# Mutating a minibinder against a GntR family transcriptional regulator

The surface that this minibinder covers on its target, a GntR family transcriptional regulator, is made of helices and loops and mixes nonpolar side chains with charged ones. The binder is helical and 68 residues long.

Target sequence: MTSNADQSTPIARRKPGVRRSGATDRVTDALREAIVSLELPPGAMLDKAVLTARFGVSRFPISEALNRLKAEGLVEVRPQSGSRVSLLRLADVHENLFLRRALEAEVVETLAGGDNAGLIAELKRNLRYQKAAVDADDRQGFHRLDIAFHGMLVSAVSYPRVHATVEHAWLALDRVRRLLGSPRRLALTFDEHVRVVDALETGDPQEVRAAMVAHLDAVTAELEAFSQDHPDVFADSQA

Starting binder: FLYIRLYRALRRAKTPEEFERGIERFVREAREEGVSDREIRRVLRKMLRASEFFGFSPEKEEILRRFI

The two are predicted to dock like this:
């Protein structure tokens, strides 16, 4: 698929911006999605010969993609033993959940009492889609809606550094969110999101903060139970 | 997270016969644990979608399809 939007470049055949994605970008994006969606589970071997065949490219774009994913913490590259999908680190998960709790609770408390009619309308629209995803057991769809829900709240305070910090935490938690995403957990998360919006409608800052904290504490509790049952996906779950 | 269990069972298989036995064992164990056939098929379809990342042979892919 060519992408293209032309720029003012005259005679020579040139394509603007769309061609800035190369083979390395395509490989990186596909591998990131496979890792985050757990198609490539924690600890899975990443064989360069298999990947060159899969993507129809030389080894260089594969090696570059793996280096980028290593920088993102999704891949471990070891000289003599090859590359693997990184295990989760429970300490990192806890730190990112702490970050979310601190910032997202402050965000919703700050929003309370302001003019939120438009935000609430968009949040309620998102909740209708969340309900449909729960009813259909559409786990991928629900996860996209979950990120969008929190994104609308965080964006509403208009602090770019806060948004960037929380977004980084959401990305670091993507695999955990999908691992925890059972039909039961999705339904509970939807109910918790409804309570956040209901509290926001009251305009009471302490009610909104409490609803967000309760939601994120429920996620933390689910993580703790899961980590006890599945220590092998965490690098730091053993001695 | 049935998927991770399936992955581990299948990565050790060196022959199509071992691969098929791994799937049979996974399905049997999942049923004994009360997992629905719908969820088992969802996990197997996810493995088939990921097969190119693992380099499964065409024979192994066809074996997977038979359980879906």
């Amino acid at each position: 698929m060519t992408s293209n939007a032309d720029q003012s470049t005259p005679i020579a055949r040139r394509k603007p911006g769309v061609r800035r994605s190369g083979a390395t970008d395509r490989v990186t994006d596909a591998l990131r999605e496979a890792i985050v969606s757990l198609e490539l589970p924690p600890g899975a071997m990443l064989d360069k010969a298999v990947l060159t065949a899969r993507f129809g490219v030389s080894r260089f774009p594969i090696s570059e993609a793996l280096n980028r994913l290593k920088a993102e913490g999704l891949v471990e590259v070891r000289p003599q033993s090859g590359s693997r999908v990184s295990l989760l680190r429970l300490a990192d998960v806890h730190e990112n959940l702490f970050l979310r709790r601190a910032l997202e609770a402050e965000v919703v408390e700050t929003l309370a009492g302001g003019d939120n009619a438009g935000l609430i309308a968009e949040l309620k629209r998102n909740l209708r889609y969340q309900k449909a995803a729960v009813d259909a057991d559409d786990r991928q769809g629900f996860h996209r809606l979950d990120i969008a829900f929190h994104g609308m709240l965080v964006s509403a305070v208009s602090y770019p550094r806060v948004h960037a910090t929380v977004e980084h935490a959401w990305l670091a938690l993507d695999r955990v969110r999908r691992l925890l995403g059972s039909p039961r957990r999705l339904a509970l998360t939807f109910d918790e999101h409804v309570r956040v919006v209901d509290a926001l409608e009251t305009g009471d800052p302490q009610e909104v903060r409490a609803a967000m904290v309760a939601h994120l504490d429920a996620v933390t509790a689910e993580l703790e139970a899961f980590s006890q049952d599945h220590p092998d996906v965490f690098a730091d779950s053993q001695a | 997270f049935l998927y991770i269990r399936l992955y581990r069972a299948l990565r050790r298989a060196k022959t199509p016969e071992e691969f098929e036995r791994g799937i049979e064992r996974f399905v049997r164990e999942a049923r004994e644990e009360g997992v629905s056939d719908r969820e088992i098929r969802r996990v197997l379809r996810k493995m088939l979608r990921a097969s190119e990342f693992f380099g499964f042979s065409p024979e192994k892919e066809e074996i997977l399809r038979r359980f879906i």

Every structure and outcome here is a computer prediction, and no binding has been measured. Each round makes one mutation in the incumbent, the best design so far. Both chains have a Glu39, so note which is meant.

## Round 1

Q: What does Glu39→Asp, in the binder's third helix, do?

A: It gives a poorer predicted binder, so the starting design stays. Binder Glu39 forms a salt bridge with target Arg139, close to the like-charged target Asp137. Aspartate keeps the charge but makes no lasting contact, probably because it is a carbon shorter. Binder Arg8 also stops resting against target Asp232, and binder Lys46 loses its hydrogen bond to target Ser37.

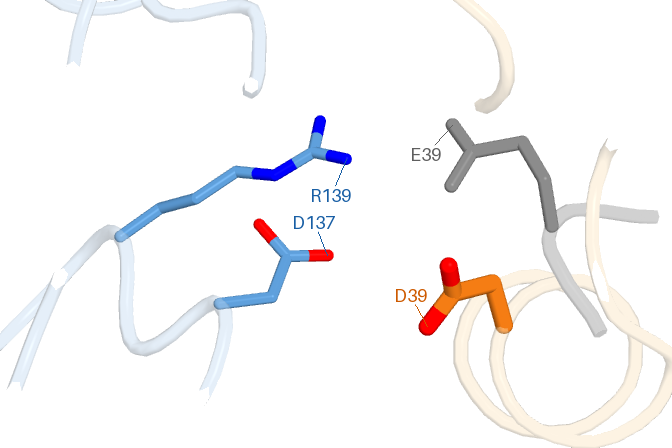
Glu39→Asp, with the old side chain in gray, the new one in orange, and target Asp137 and Arg139 in blue. Only one of the repeated predictions is pictured each time, with dashes for its possible hydrogen bonds; only those that persist from model to model count as bonds in the text.

## Round 2

Q: How does Ala50→Thr, further along that helix, fare?

A: The variant is a far poorer predicted binder and is dropped. Binder Ala50 sits against target Glu39, whereas with threonine the binder cannot be placed reliably. The space may be too tight for more than a methyl group.

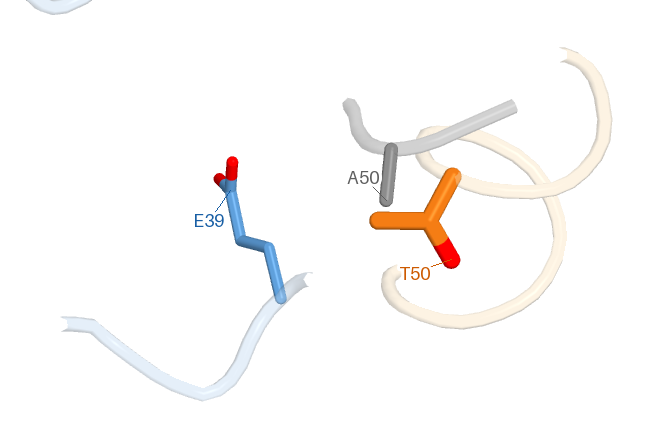
Ala50→Thr beside target Glu39.

## Round 3

Q: What follows from adding a hydroxyl in the third helix, Phe53→Tyr?

A: A poorer predicted binder results, and phenylalanine stays. Binder Phe53 lies among target Leu31, Ala34, Leu40 and Phe55. Tyrosine keeps these neighbours and adds target Leu51 and Arg54, but burying a polar group in this greasy patch probably costs more than the added contact repays.

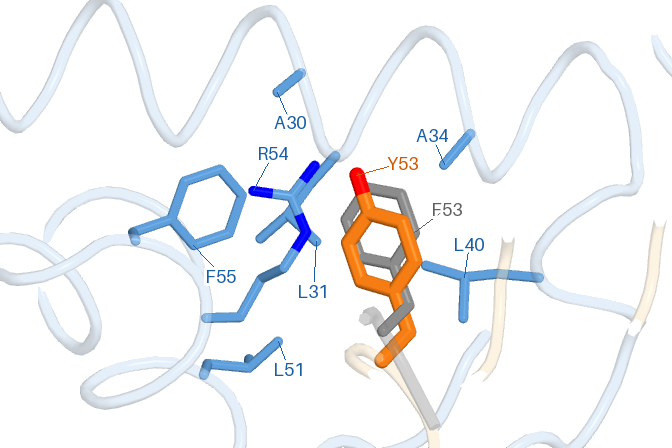
Phe53→Tyr among target Ala30, Leu31, Ala34, Leu40, Leu51, Arg54 and Phe55.

## Round 4

Q: What is the effect of Lys46→Met, also in the third helix?

A: This is a better predicted binder and becomes the incumbent. The lysine touches target Glu39 and hydrogen-bonds to the backbone of target Ser37. Methionine gives up that bond and lies against target Leu38 and Glu39, while binder Arg42 gains contact with target Arg139. A flexible nonpolar chain plausibly suits the leucine better than a charged one does.

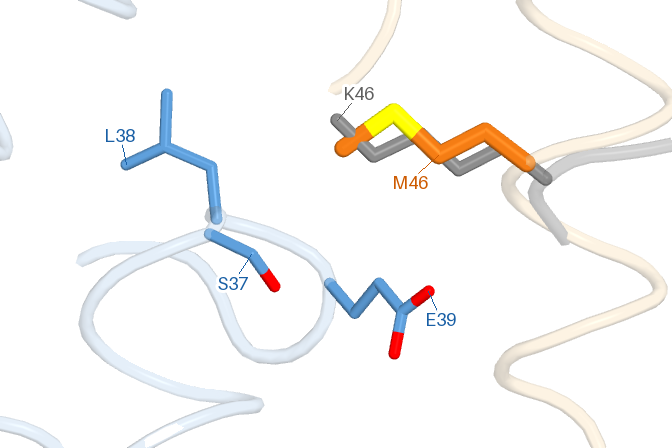
Lys46→Met with target Ser37, Leu38 and Glu39.

## Round 5

Q: With Met46 in place, how does Ala50→Ile turn out?

A: It makes a far poorer predicted binder, so alanine remains. The close fit against target Glu39 gives way to an uncertain complex. Isoleucine is nonpolar like alanine, which points to bulk as the likely trouble.

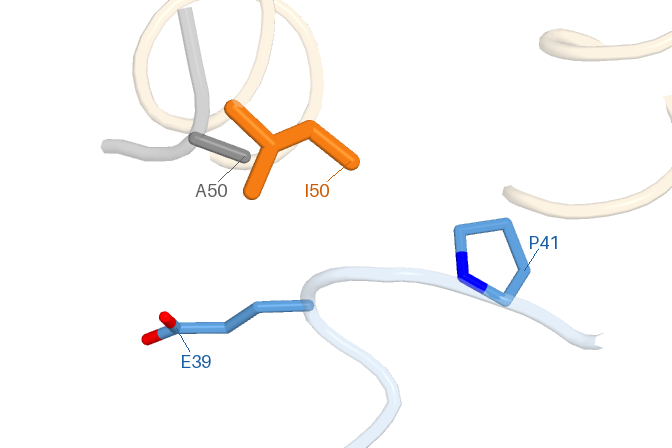
Ala50→Ile near target Glu39 and Pro41.

## Round 6

Q: And Arg49→Ile, at the adjacent position?

A: The result, a much poorer predicted binder, is set aside. Binder Arg49 forms a salt bridge with target Glu39, which isoleucine cannot do, and no dependable arrangement of the chains emerges. The charge pair may help to anchor the third helix.

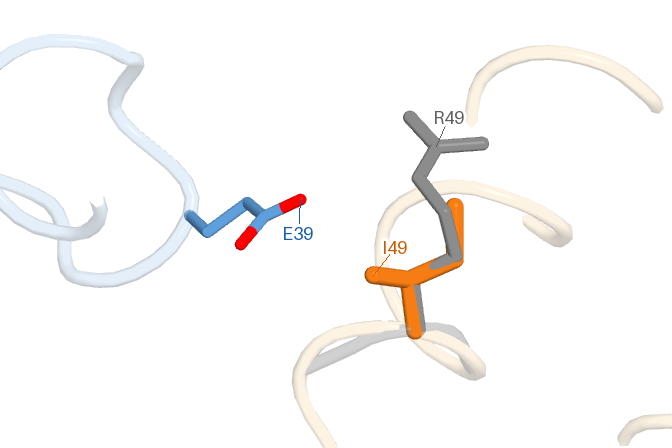
Arg49→Ile by target Glu39, with the variant overlaid on the earlier design's pose.

## Round 7

Q: In the binder's first helix, what comes of Tyr7→Met?

A: Methionine yields a poorer predicted binder and is not kept. The tyrosine covers target Pro41 and Ala44 and hydrogen-bonds to the backbone of target Met45. Methionine retains only Pro41. A new bond from binder Arg38 to the backbone of target Ala136 apparently fails to make up for the missing ring and hydroxyl.

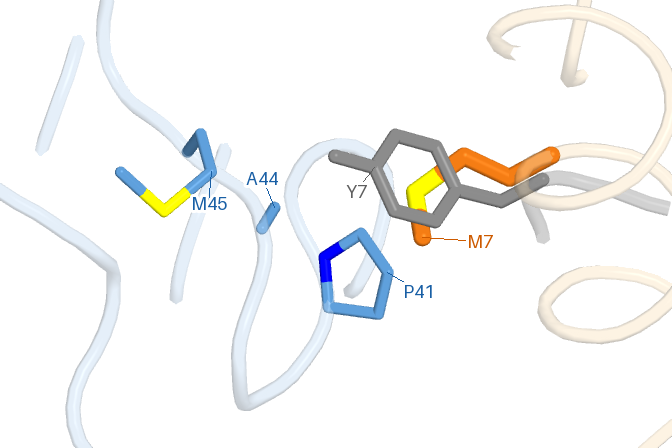
Tyr7→Met with target Pro41, Ala44 and Met45.

## Round 8

Q: How does Phe1→Ser, in the binder's opening loop, compare?

A: It is a poorer predicted binder than the incumbent, which stands. The ring leans on target Phe226 and His230, while serine offers only a backbone hydrogen bond to His230. Binder Ile4 and Phe54 gain contacts with target Leu179 and Pro41 respectively, but binder Tyr3 leaves that proline and binder Tyr7 loses its bond to target Met45. The ring may help seat this end of the binder.

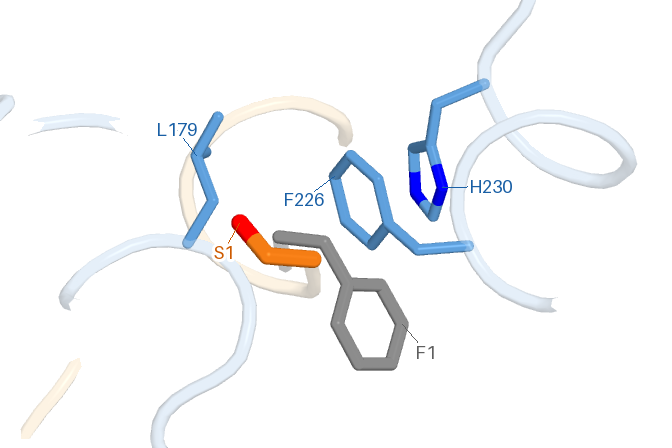
Phe1→Ser near target Leu179, Phe226 and His230.

## Round 9

Q: What happens when Glu39→Arg reverses a charge on the binder?

A: The design becomes a far poorer predicted binder, and glutamate is retained. The salt bridge to target Arg139 is no longer possible, and the binder's position becomes uncertain. Arginine could in principle pair with target Asp137, but the partnership with Arg139 seems to matter more.

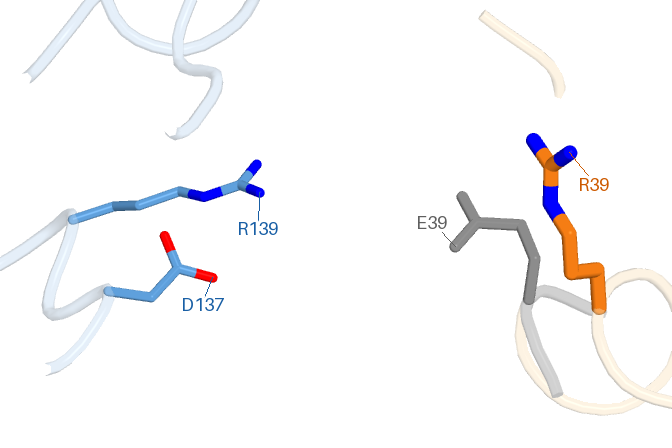
Glu39→Arg with target Asp137 and Arg139.

## Round 10

Q: Where does Ala50→Ser leave the design?

A: It leaves a far poorer predicted binder, which is discarded. Alanine's contact with target Glu39 has no trustworthy counterpart in the variant. Serine adds just an oxygen, suggesting that even this is too much to fit or too polar to bury.

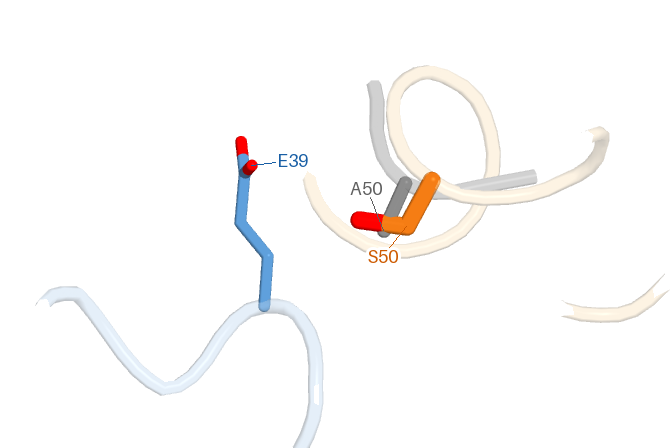
Ala50→Ser next to target Glu39.

## Round 11

Q: What if binder Glu39→Met removes that position's charge?

A: A much poorer predicted binder comes out, and the incumbent holds. Methionine has similar reach but cannot form the salt bridge to target Arg139, and the complex is ill defined. Together with aspartate and arginine, this implies that both length and negative charge count.

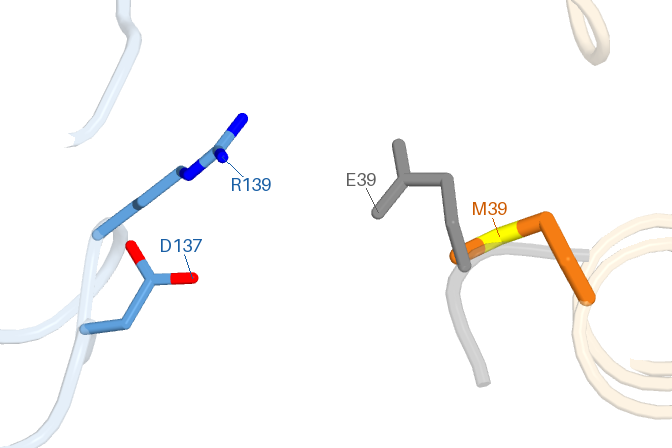
Glu39→Met alongside target Asp137 and Arg139.

## Round 12

Q: How does the design respond to Ala50→Arg?

A: It turns into a far poorer predicted binder, so Ala50 stays. Alanine's neighbour, target Glu39, might seem a natural partner for arginine, yet no convincing complex appears. Threonine, isoleucine, serine and arginine are all larger than alanine, making lack of room the simplest inference.

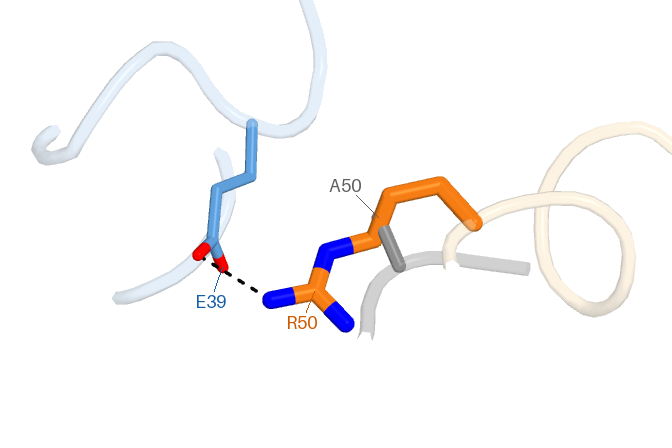
Ala50→Arg with target Glu39.

## Round 13

Q: What does Phe54→Trp, late in the third helix, bring?

A: Tryptophan produces a far poorer predicted binder and is rejected. Binder Phe54 rests on target Leu40, and the larger ring reaches target Leu40, Pro41 and Ala44. These contacts do not explain the large setback, though the ring's shape may fit badly.

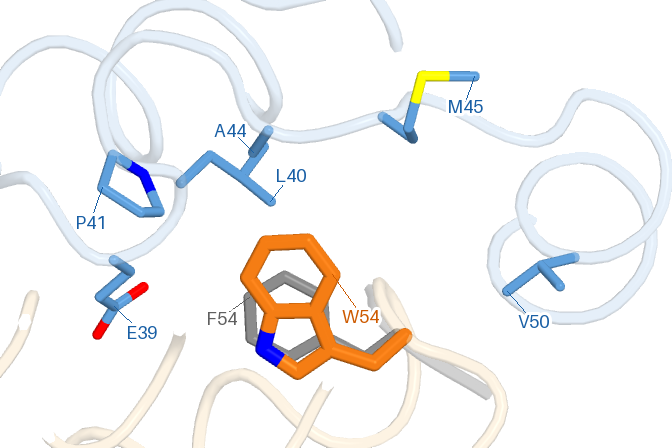
Phe54→Trp amid target Glu39, Leu40, Pro41, Ala44, Met45 and Val50.

## Round 14

Q: What does Glu52→Phe, in the same helix, bring?

A: Phenylalanine produces a better predicted binder, and the new incumbent carries Met46 and Phe52. The glutamate lies along target Arg54 and forms a salt bridge with it. The ring sacrifices that bridge but touches both Arg54 and target Phe55. Binder Phe53 also reaches target Ala30, and the backbone of binder Phe56 hydrogen-bonds to Arg54. Extending the nonpolar cluster probably outweighs the lost charge pair.

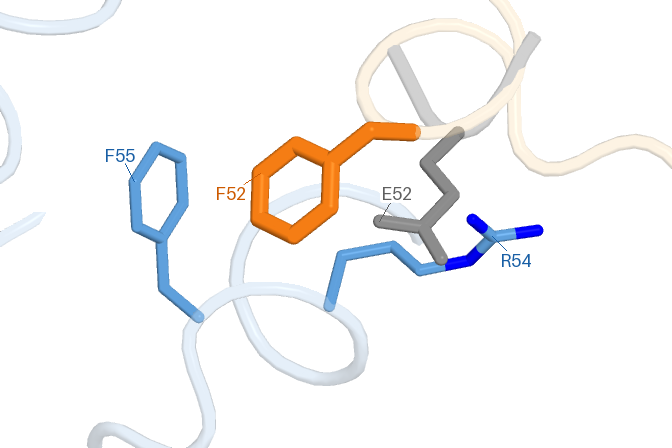
Glu52→Phe with target Arg54 and Phe55.

## Round 15

Q: What is the outcome of Phe54→Ala?

A: The variant is a much poorer predicted binder and goes no further. In the incumbent, Phe54 contacts target Leu40 and Ala44, whereas alanine only grazes target Val50. Binder Tyr3 loses target Pro41, and binder Tyr7 its bond to target Met45, so the ring may also support the first helix's fit.

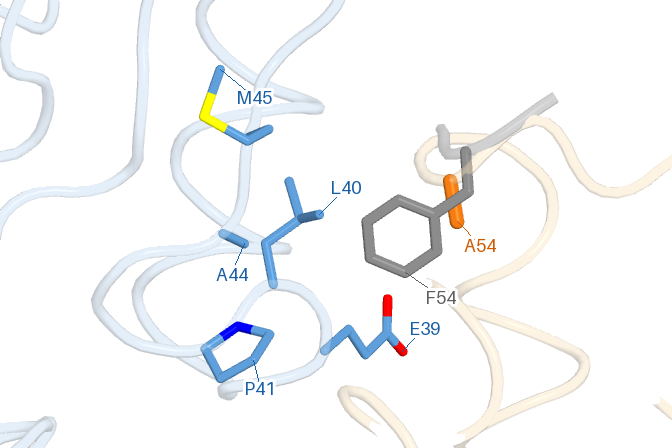
Phe54→Ala near target Glu39, Leu40, Pro41, Ala44 and Met45.

## Round 16

Q: How does Glu61→Lys, in the binder's fourth helix, fare?

A: It is about as good a predicted binder as the incumbent, which is kept. The glutamate's salt bridge to target Arg54 disappears, and lysine finds no stable partner. That bridge seems to add little, perhaps because Arg54 has other contacts with the binder.

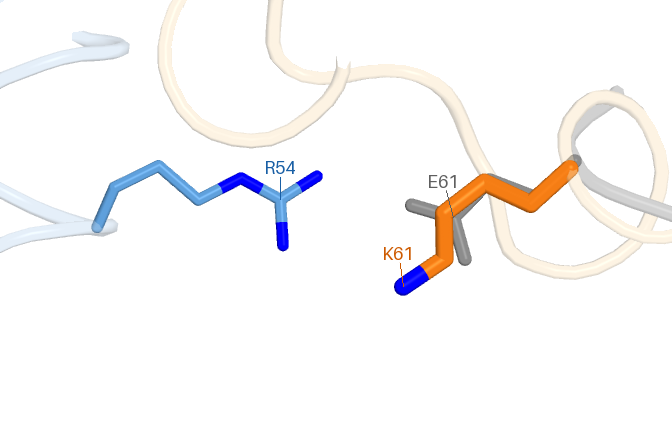
Glu61→Lys with target Arg54.

## What the predictions favor

The best design overall: FLYIRLYRALRRAKTPEEFERGIERFVREAREEGVSDREIRRVLRMMLRASFFFGFSPEKEEILRRFI

It carries Lys46→Met and Glu52→Phe and is a far better predicted binder than the starting design, with a confidently modelled interface.

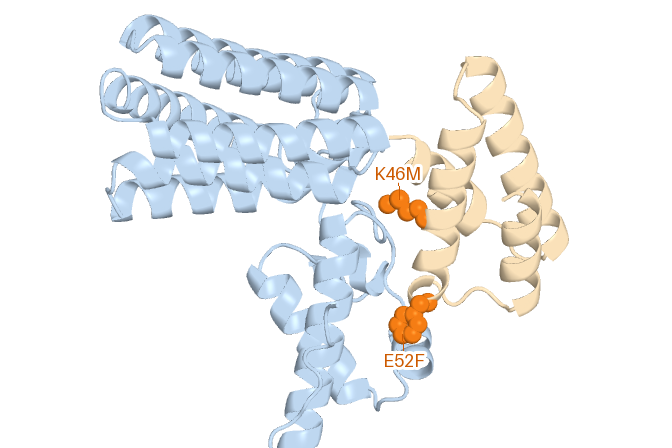
The final complex, with the target pale blue, the binder pale orange, and binder Met46 and Phe52 as orange spheres.

The predictions favor a nonpolar core supplied by the binder's third helix. Phe53 fills the patch around target Leu31, Ala34, Leu40 and Phe55, Phe54 covers target Leu40 and Ala44, Phe52 meets target Arg54 and Phe55, and Met46 reaches target Leu38. Near the binder's amino terminus, aromatic rings are preferred: Phe1 by target Phe226, and Tyr7 over target Pro41 and Ala44.

Around this core, they favor binder Glu39 paired with target Arg139 and binder Arg49 paired with target Glu39, while salt bridges to target Arg54 appear dispensable. On the binder, they argue against anything larger than alanine at position 50, a hydroxyl on the ring at 53, a much larger or smaller side chain at 54, and a shorter, neutral or positive one at 39.